Substitutions in a nanobody against a Deinococcus NUDIX hydrolase

The target, a NUDIX hydrolase from Deinococcus: MPDIRLPVDGTVFTLRAGILCIRDGKLLVVSGDGFDFRYLPGGAVRTGEGSAQAAAREWTEETGLPPGPLRLAGVVENFFTLNGQTCHEIGFFYRMDAPEHWPGTLTTLLDQFDQRLEWLPLAELDTARVSPAVIRELLDLPPGEVRHLVQRG

The starting nanobody (both chains are numbered sequentially): QVQLVESGGGSVQAGGSLRLSCAASGRIDSFKAMAWFRQAPGKERENVAVISDDGFFIYYAESVKGRFTISRDNAKNTVYLQMNSLKPEDTAVYYCAAQGKIGLVSTTPSKYDYWGQGTQVTVSS

Predicted complex (target, then binder):
């Protein structure tokens, strides 16, 4: 099943799913020395795949762990430029509670040009480059609420 | 096993362009990332560009930003490196590599499980 990533008149359109995993006042993010921003575990939705399935699949691929229950928290229309490429993304973001037996340390290769999982204190969210920035509005929603957001730039 | 076969290398004058291709025997969306590395004589192998399995994350080494473009065509199971404005410093053997599905995207050679044989790129002044 191919990823949904379509060139349309100079813009790349994609559907993505991401996971908002929060524990002890911290958000699980992906970072790396070769990248100047942080983002959520997740990735592109494949044709014929629902966004919850994509979130679960990408979570397992990226962490090696089975996902917990997923609850849709928001849908984000994200308009950005990355590496000179204009992008138009529809992102589905799912809240997931961290499993009780989650390892305390998630890094495998510190101080190298590798991506890594890290727990980012929510207090640092305003100063961190977490993309898309608008996901901060999804972190404290009442149970069952789903929000539609638009992020430009 | 997975085989990666590079093509498109050769000689070109400075300022010229080349397009490298890397054909995979398996589906390229079954890897976490595909990458190009290069090794000049007497130097360490270095990352040139990385593209994630969904194409969302793309990395370029600083020395090639704005001149090189990595792309993928899942229907053809092929990854490309478009190299424009070539300089003599770009002369090297270029390697295609693939990273297995488990883990996160890396620019480190030791994290790549599958490697092509390499293709020579020579840029003359």

All structures and binding outcomes here are computed predictions, not measurements.

1. Q: What is the predicted effect of V105F/S106G/K111S on complex formation? A: It is predicted to be disfavoured relative to the starting design. These substitutions add an aromatic ring to the nanobody's CDR3 and remove a hydroxyl and a positive charge. Neither design docks reliably, so the comparison is uncertain and contacts cannot explain it.

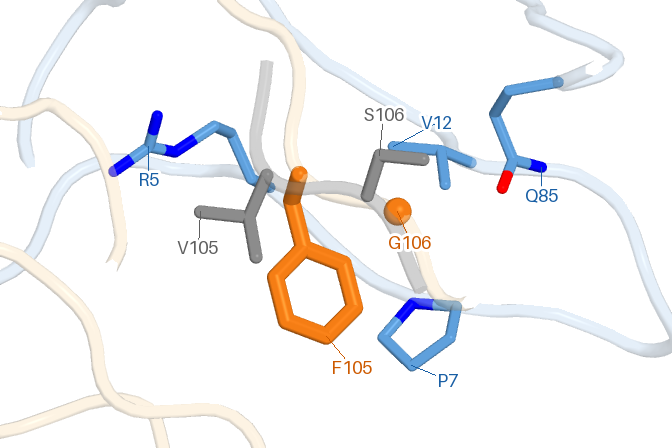
V105F/S106G near target R5, P7, V12 and Q85, with the old binder overlaid on the new pose; old side chains are gray, new ones orange and target residues blue. Throughout, dashed lines are the polar contacts of just the one model drawn; the text counts only contacts that most of the models share.

2. Q: If D54E/V105T were made, would binding suffer? A: Yes, it is predicted to suffer. The CDR2 acid grows longer, and a CDR3 valine becomes a similarly shaped but polar threonine. The placement stays uncertain, so neither change can be tied to a contact.

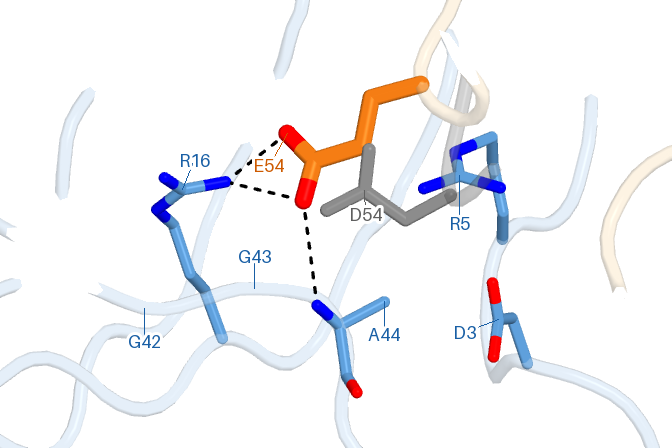
D54E with target D3, R5 and R16.

3. Q: Is G55Y/F57Y/G103H a stronger binder than the best design so far? A: No, it is predicted to be weaker. Rings replace glycines in CDR2 and CDR3, which may restrict the loops, and binder position 57 gains a hydroxyl. No dependable interface emerges to test that idea.

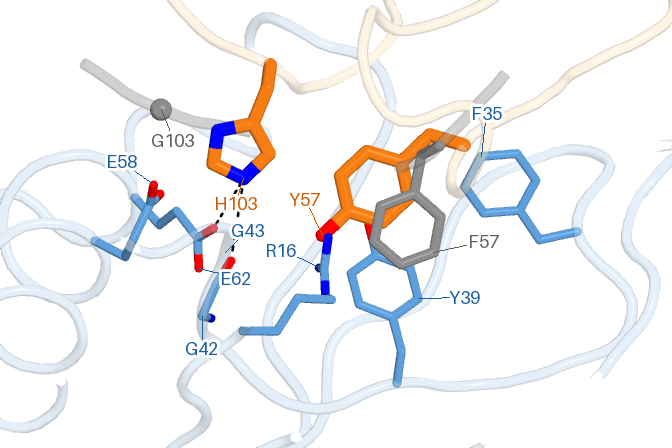
F57Y/G103H with target R16, F35, Y39, E58 and E62.

4. Q: How is G103E expected to affect complex formation? A: Unfavourably, in the prediction. A flexible CDR3 glycine gives way to a negatively charged side chain, but with both poses in doubt, the cause is unclear.

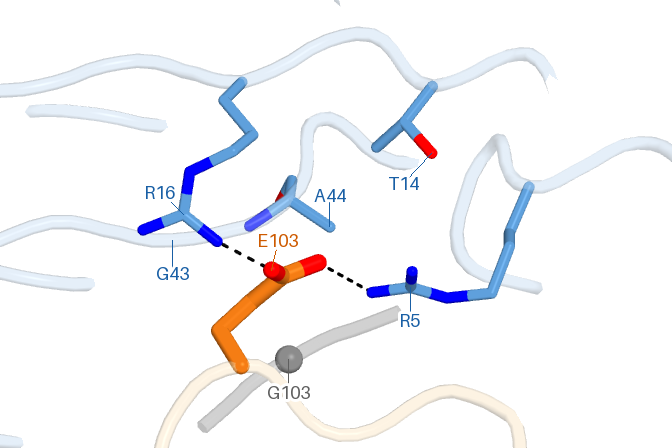
G103E near target R5, T14 and R16, with the old binder overlaid on the new pose.

5. Q: Would G55L/F57I/V105F hurt binding? A: Yes, modelled binding declines. CDR2 gains branched hydrocarbon side chains in place of a glycine and a ring, while CDR3 gains a ring. This hydrophobic reshuffle still leaves the nanobody without a convincing position.

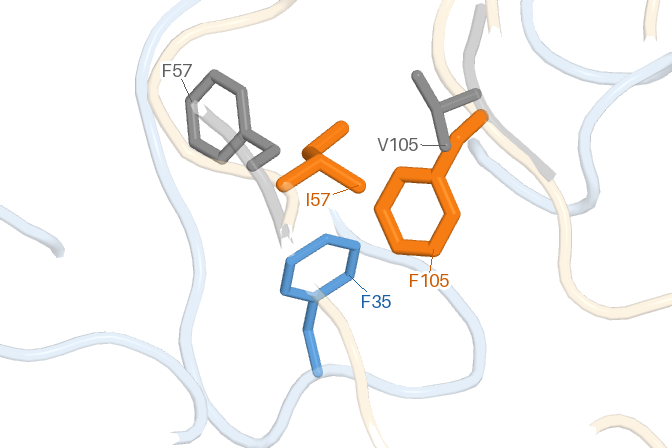
V105F/F57I near target F35, with the old binder overlaid on the new pose.

6. Q: Does D54R/F56W/V105N bind more strongly than the best design so far? A: No, it is computed to be weaker. The variant reverses a charge and enlarges a ring in CDR2, and puts an amide in CDR3. Its docking is too uncertain to separate their effects.

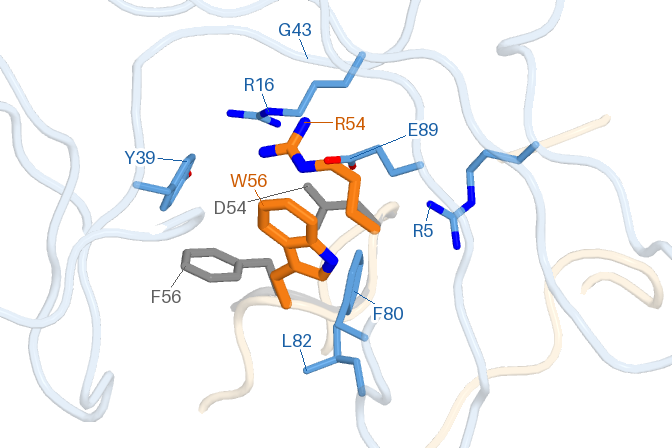
F56W/D54R near target R5, R16, Y39 and F80, with the old binder overlaid on the new pose.

7. Q: What does T108Y do to complex formation? A: It is predicted to make it less favourable. This CDR3 position keeps a hydroxyl, now on a much larger side chain. Again there are no trustworthy contacts to interpret, and the starting design remains the best so far.

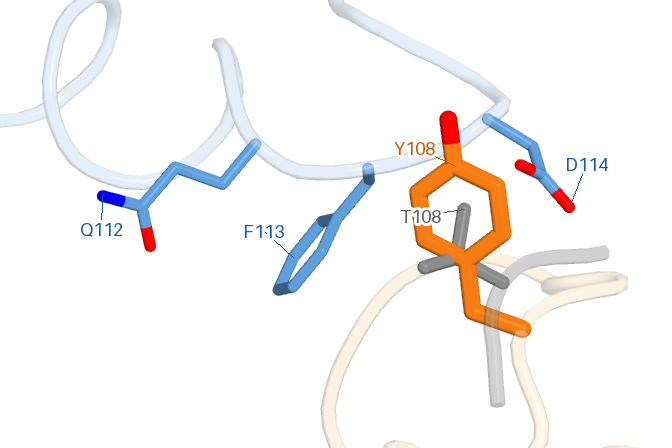
T108Y with target Q112, F113 and D114.

8. Q: If I102M were made, would binding suffer? A: No, it is predicted to improve. The nanobody now settles into a credible pose, with M102 in CDR3 resting against E61 on a target helix. Methionine is unbranched and more flexible than isoleucine, which may let it fit along the glutamate's side chain. I102M is carried forward.

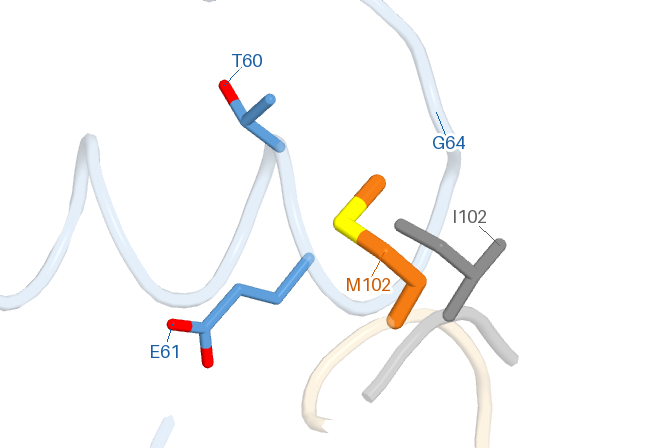
I102M with target T60, E61 and G64.

9. Q: Is K32R/K101R/V105T a stronger binder than the best design so far? A: Yes, it is predicted to be stronger. In CDR1, K32 forms salt bridges with target E58 and E62, and R32 extends these to E61. In CDR3, K101 simply lies against target E61, whereas R101 also forms salt bridges with E58 and E61, despite sitting near the target's positive R46 and R57. Arginine's broad charged group plausibly suits this cluster of acids.

Binder V105 hydrogen bonds to target Q115 through its backbone; T105 adds further backbone bonding, a side-chain hydrogen bond and close packing there. Elsewhere, binder R27, Y59 and L104 pick up target P2, F113 and L117 respectively, while binder T107 loses its packing against D114. No substitution can take sole credit, and all three are kept.

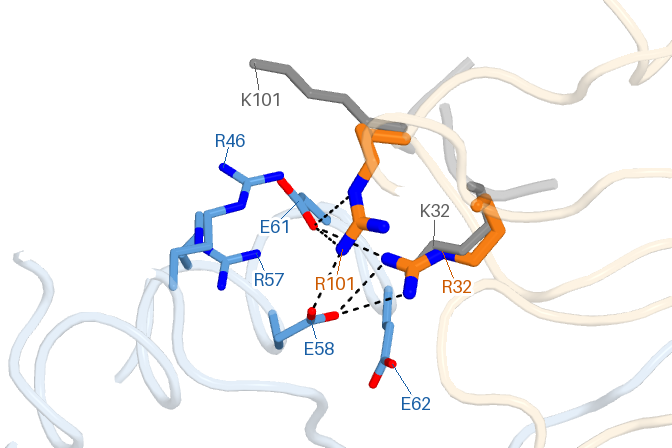
K101R/K32R with target R46, R57, E58, E61 and E62.

10. Q: What is the predicted effect of R101N on complex formation? A: It is predicted to be strongly disfavoured, and the pose becomes unreliable. Asparagine is short and neutral, so it cannot replace the arginine's salt bridges to target E58 and E61. Those attractions apparently outweigh any repulsion from target R46 and R57.

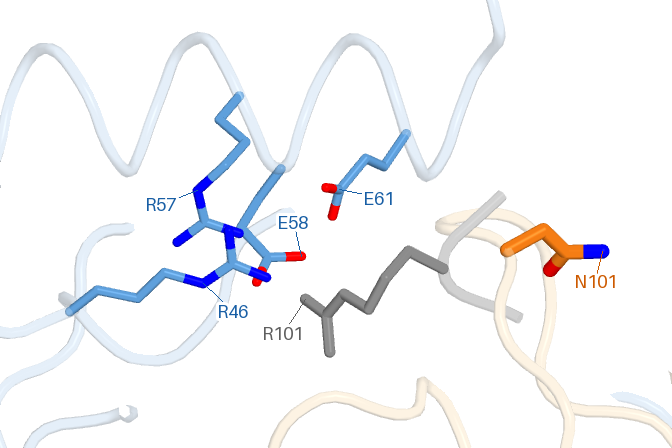
R101N near target R46, R57, E58 and E61, overlaid on the earlier design's pose.

11. Q: Would binding suffer with F56R/L104S/K111W? A: Yes, severely, according to the prediction, which no longer places the nanobody with confidence. Before the change, F56 in CDR2 nestles against target R16, Y39 and L82, and L104 in CDR3 sits among V30, E62, Q115, R116 and L117. Arginine would bring a like charge toward target R16, and serine would leave much of the leucine's space empty. Binder K111 has no consistent contact to lose, so the other two are likelier causes.

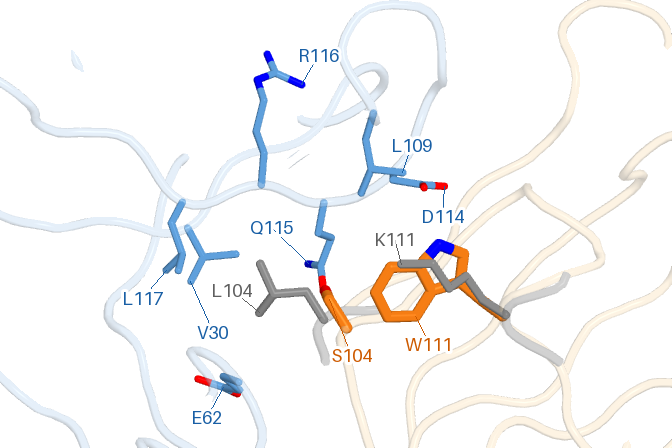
L104S/K111W near target V30, E62, D114, Q115 and L117, overlaid on the earlier design's pose.

12. Q: Does D54G/F57L/T107S outdo the best design so far? A: No, it is predicted to bind far more weakly, with no reliable docking. Glycine removes the salt bridge from binder D54 to target R16, at a position whose backbone also bonds to R5. Leucine replaces the ring lying against target F35 and Q115. Serine keeps the hydroxyl that T107 offers target D114, but has less bulk to meet F113. Any of these losses could matter.

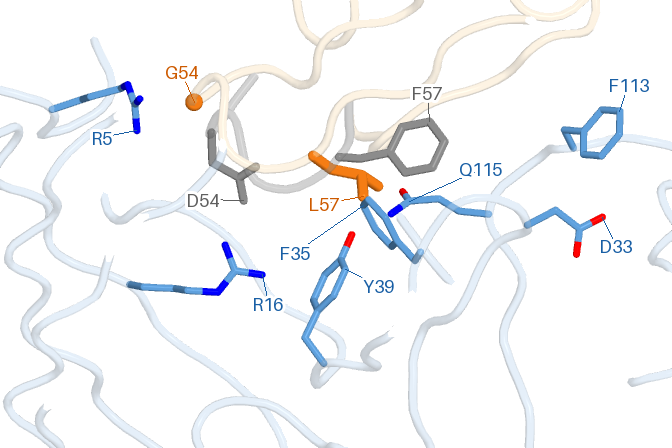
F57L/D54G near target R5, R16, F35 and Q115, overlaid on the earlier design's pose.

13. Q: How is L104F/T108E expected to affect complex formation? A: Very unfavourably, and the modelled pose dissolves. Phenylalanine may be too bulky for the leucine's niche by target V30 and L117. Binder T108 hydrogen bonds to target D114, so a glutamate there would set acid against acid. The variant does not separate these explanations.

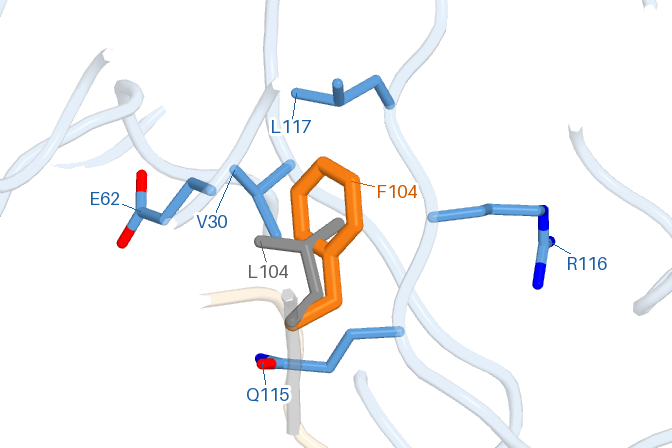
L104F near target V30, E62, Q115, R116 and L117, overlaid on the earlier design's pose.

14. Q: If T107M were made, would binding suffer? A: No, it is predicted to hold about steady. Methionine gives up the threonine's side-chain hydrogen bond to target D114 but lies against that residue, keeping the backbone bond and the contact with F113. Binder F56 also slips away from target R16. The hydroxyl at this CDR3 position seems dispensable, but the substitution is not kept.

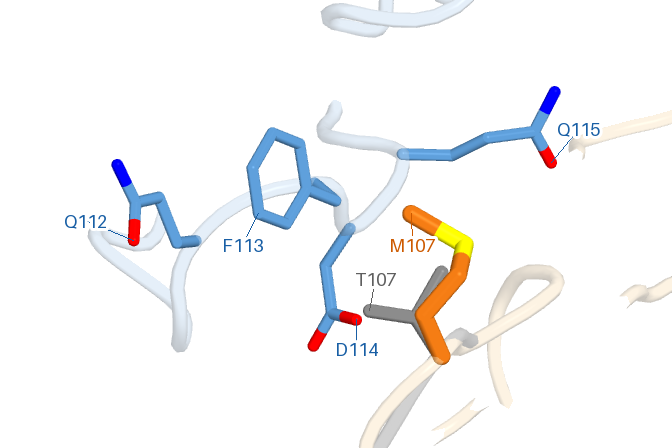
T107M with target Q112, F113, D114 and Q115.

15. Q: Is F56Y/T107V a stronger binder than the best design so far? A: Yes, it is predicted to be much stronger. Binder Y56 retains the phenylalanine's contacts with target R16, Y39 and L82, adds F80, and hydrogen bonds to E89. Tyrosine seems well matched to a largely hydrophobic site with an acid within reach. Binder V107 loses the side-chain bond to target D114, keeps the backbone bond, and rests against D111 as well as F113. The new bond to E89 is an appealing explanation, but neither change is tested alone. Both are carried forward.

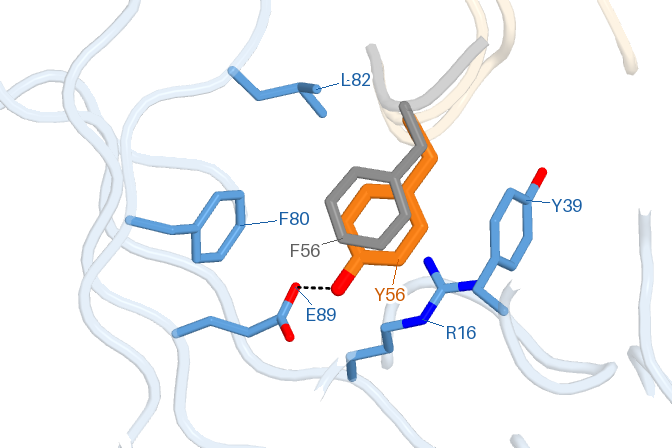
F56Y with target R16, Y39, F80, L82 and E89.

16. Q: What does R27L/M102N/V107K do to complex formation? A: It is predicted to disfavour it heavily, leaving the pose in doubt. The variant alters binder R27 against target P2, M102 against E61, and V107 against D111 and F113. Lysine might seem suited to the nearby target aspartates, but any benefit fails to rescue the combination. Replacing methionine with a short, polar asparagine is one plausible cause.

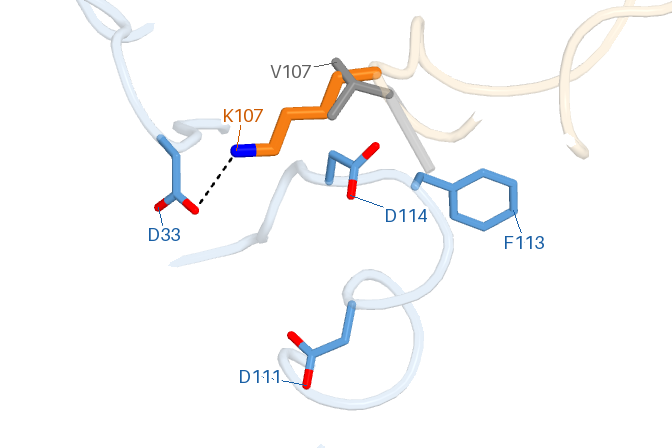
V107K with target D33, D111, F113 and D114.

17. Q: Would D54G/M102L hurt binding? A: Yes, predicted binding falls sharply and the docking becomes unreliable. Glycine again removes the salt bridge to target R16. Leucine keeps binder position 102 hydrophobic but, like the original isoleucine, is branched and may fit less well against target E61. Neither substitution is tested alone, so the cause remains open.

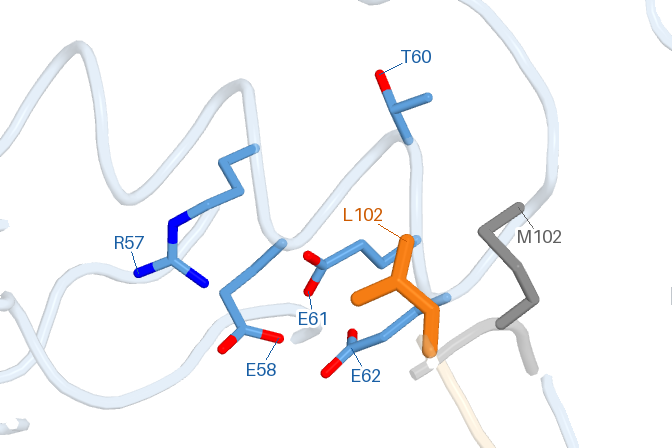
M102L near target R57, E58, T60, E61 and E62, overlaid on the earlier design's pose.

The best design overall is variant 15, carrying K32R/F56Y/K101R/I102M/V105T/T107V. It has a confidently modelled interface and is predicted to bind far better than the start.

Its sequence: QVQLVESGGGSVQAGGSLRLSCAASGRIDSFRAMAWFRQAPGKERENVAVISDDGYFIYYAESVKGRFTISRDNAKNTVYLQMNSLKPEDTAVYYCAAQGRMGLTSVTPSKYDYWGQGTQVTVSS

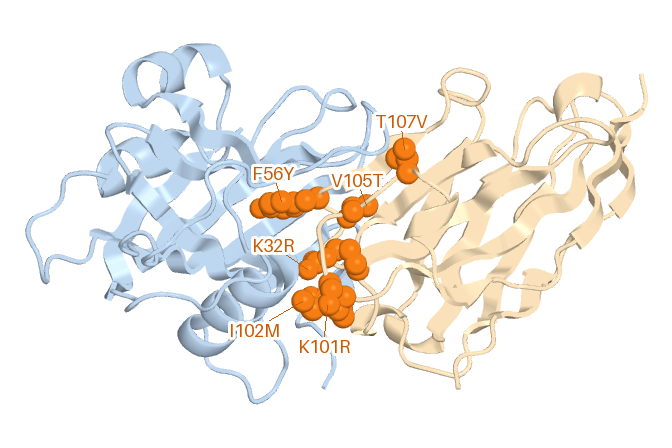
The final complex, with the target in pale blue, the binder in pale orange and side chains that differ from the start as orange spheres.

What does this target want from a binder? At the helix bearing target E58, E61 and E62, the predictions favor long, positive side chains, namely arginines at binder positions 32 and 101, with a flexible methionine at 102. Single substitutions support R101 and M102 directly. The neighbouring binder G103 pairs its backbone with that of target E61.

At the strands bearing target R16, F80, L82 and E89, the favored design has a tyrosine at binder position 56 for packing and hydrogen bonding, and an aspartate at 54 to pair with R16. It also keeps the ring of binder F57 against target F35 and a leucine at 104 by target V30 and L117. Along the target loop from L110 to Q115, small hydroxyl-bearing residues at binder positions 105, 106 and 108 bond to Q115 and D114. Position 107 bonds through its backbone and can be nonpolar. These preferences are less certain, since they rest mostly on combined substitutions and modelled contacts.

The predictions argue most clearly against a short, neutral residue at binder position 101 or a return to isoleucine at 102. More tentatively, they favor avoiding glycine at 54, a positive charge at 56, an acid at 108, and anything much smaller or larger than leucine at 104.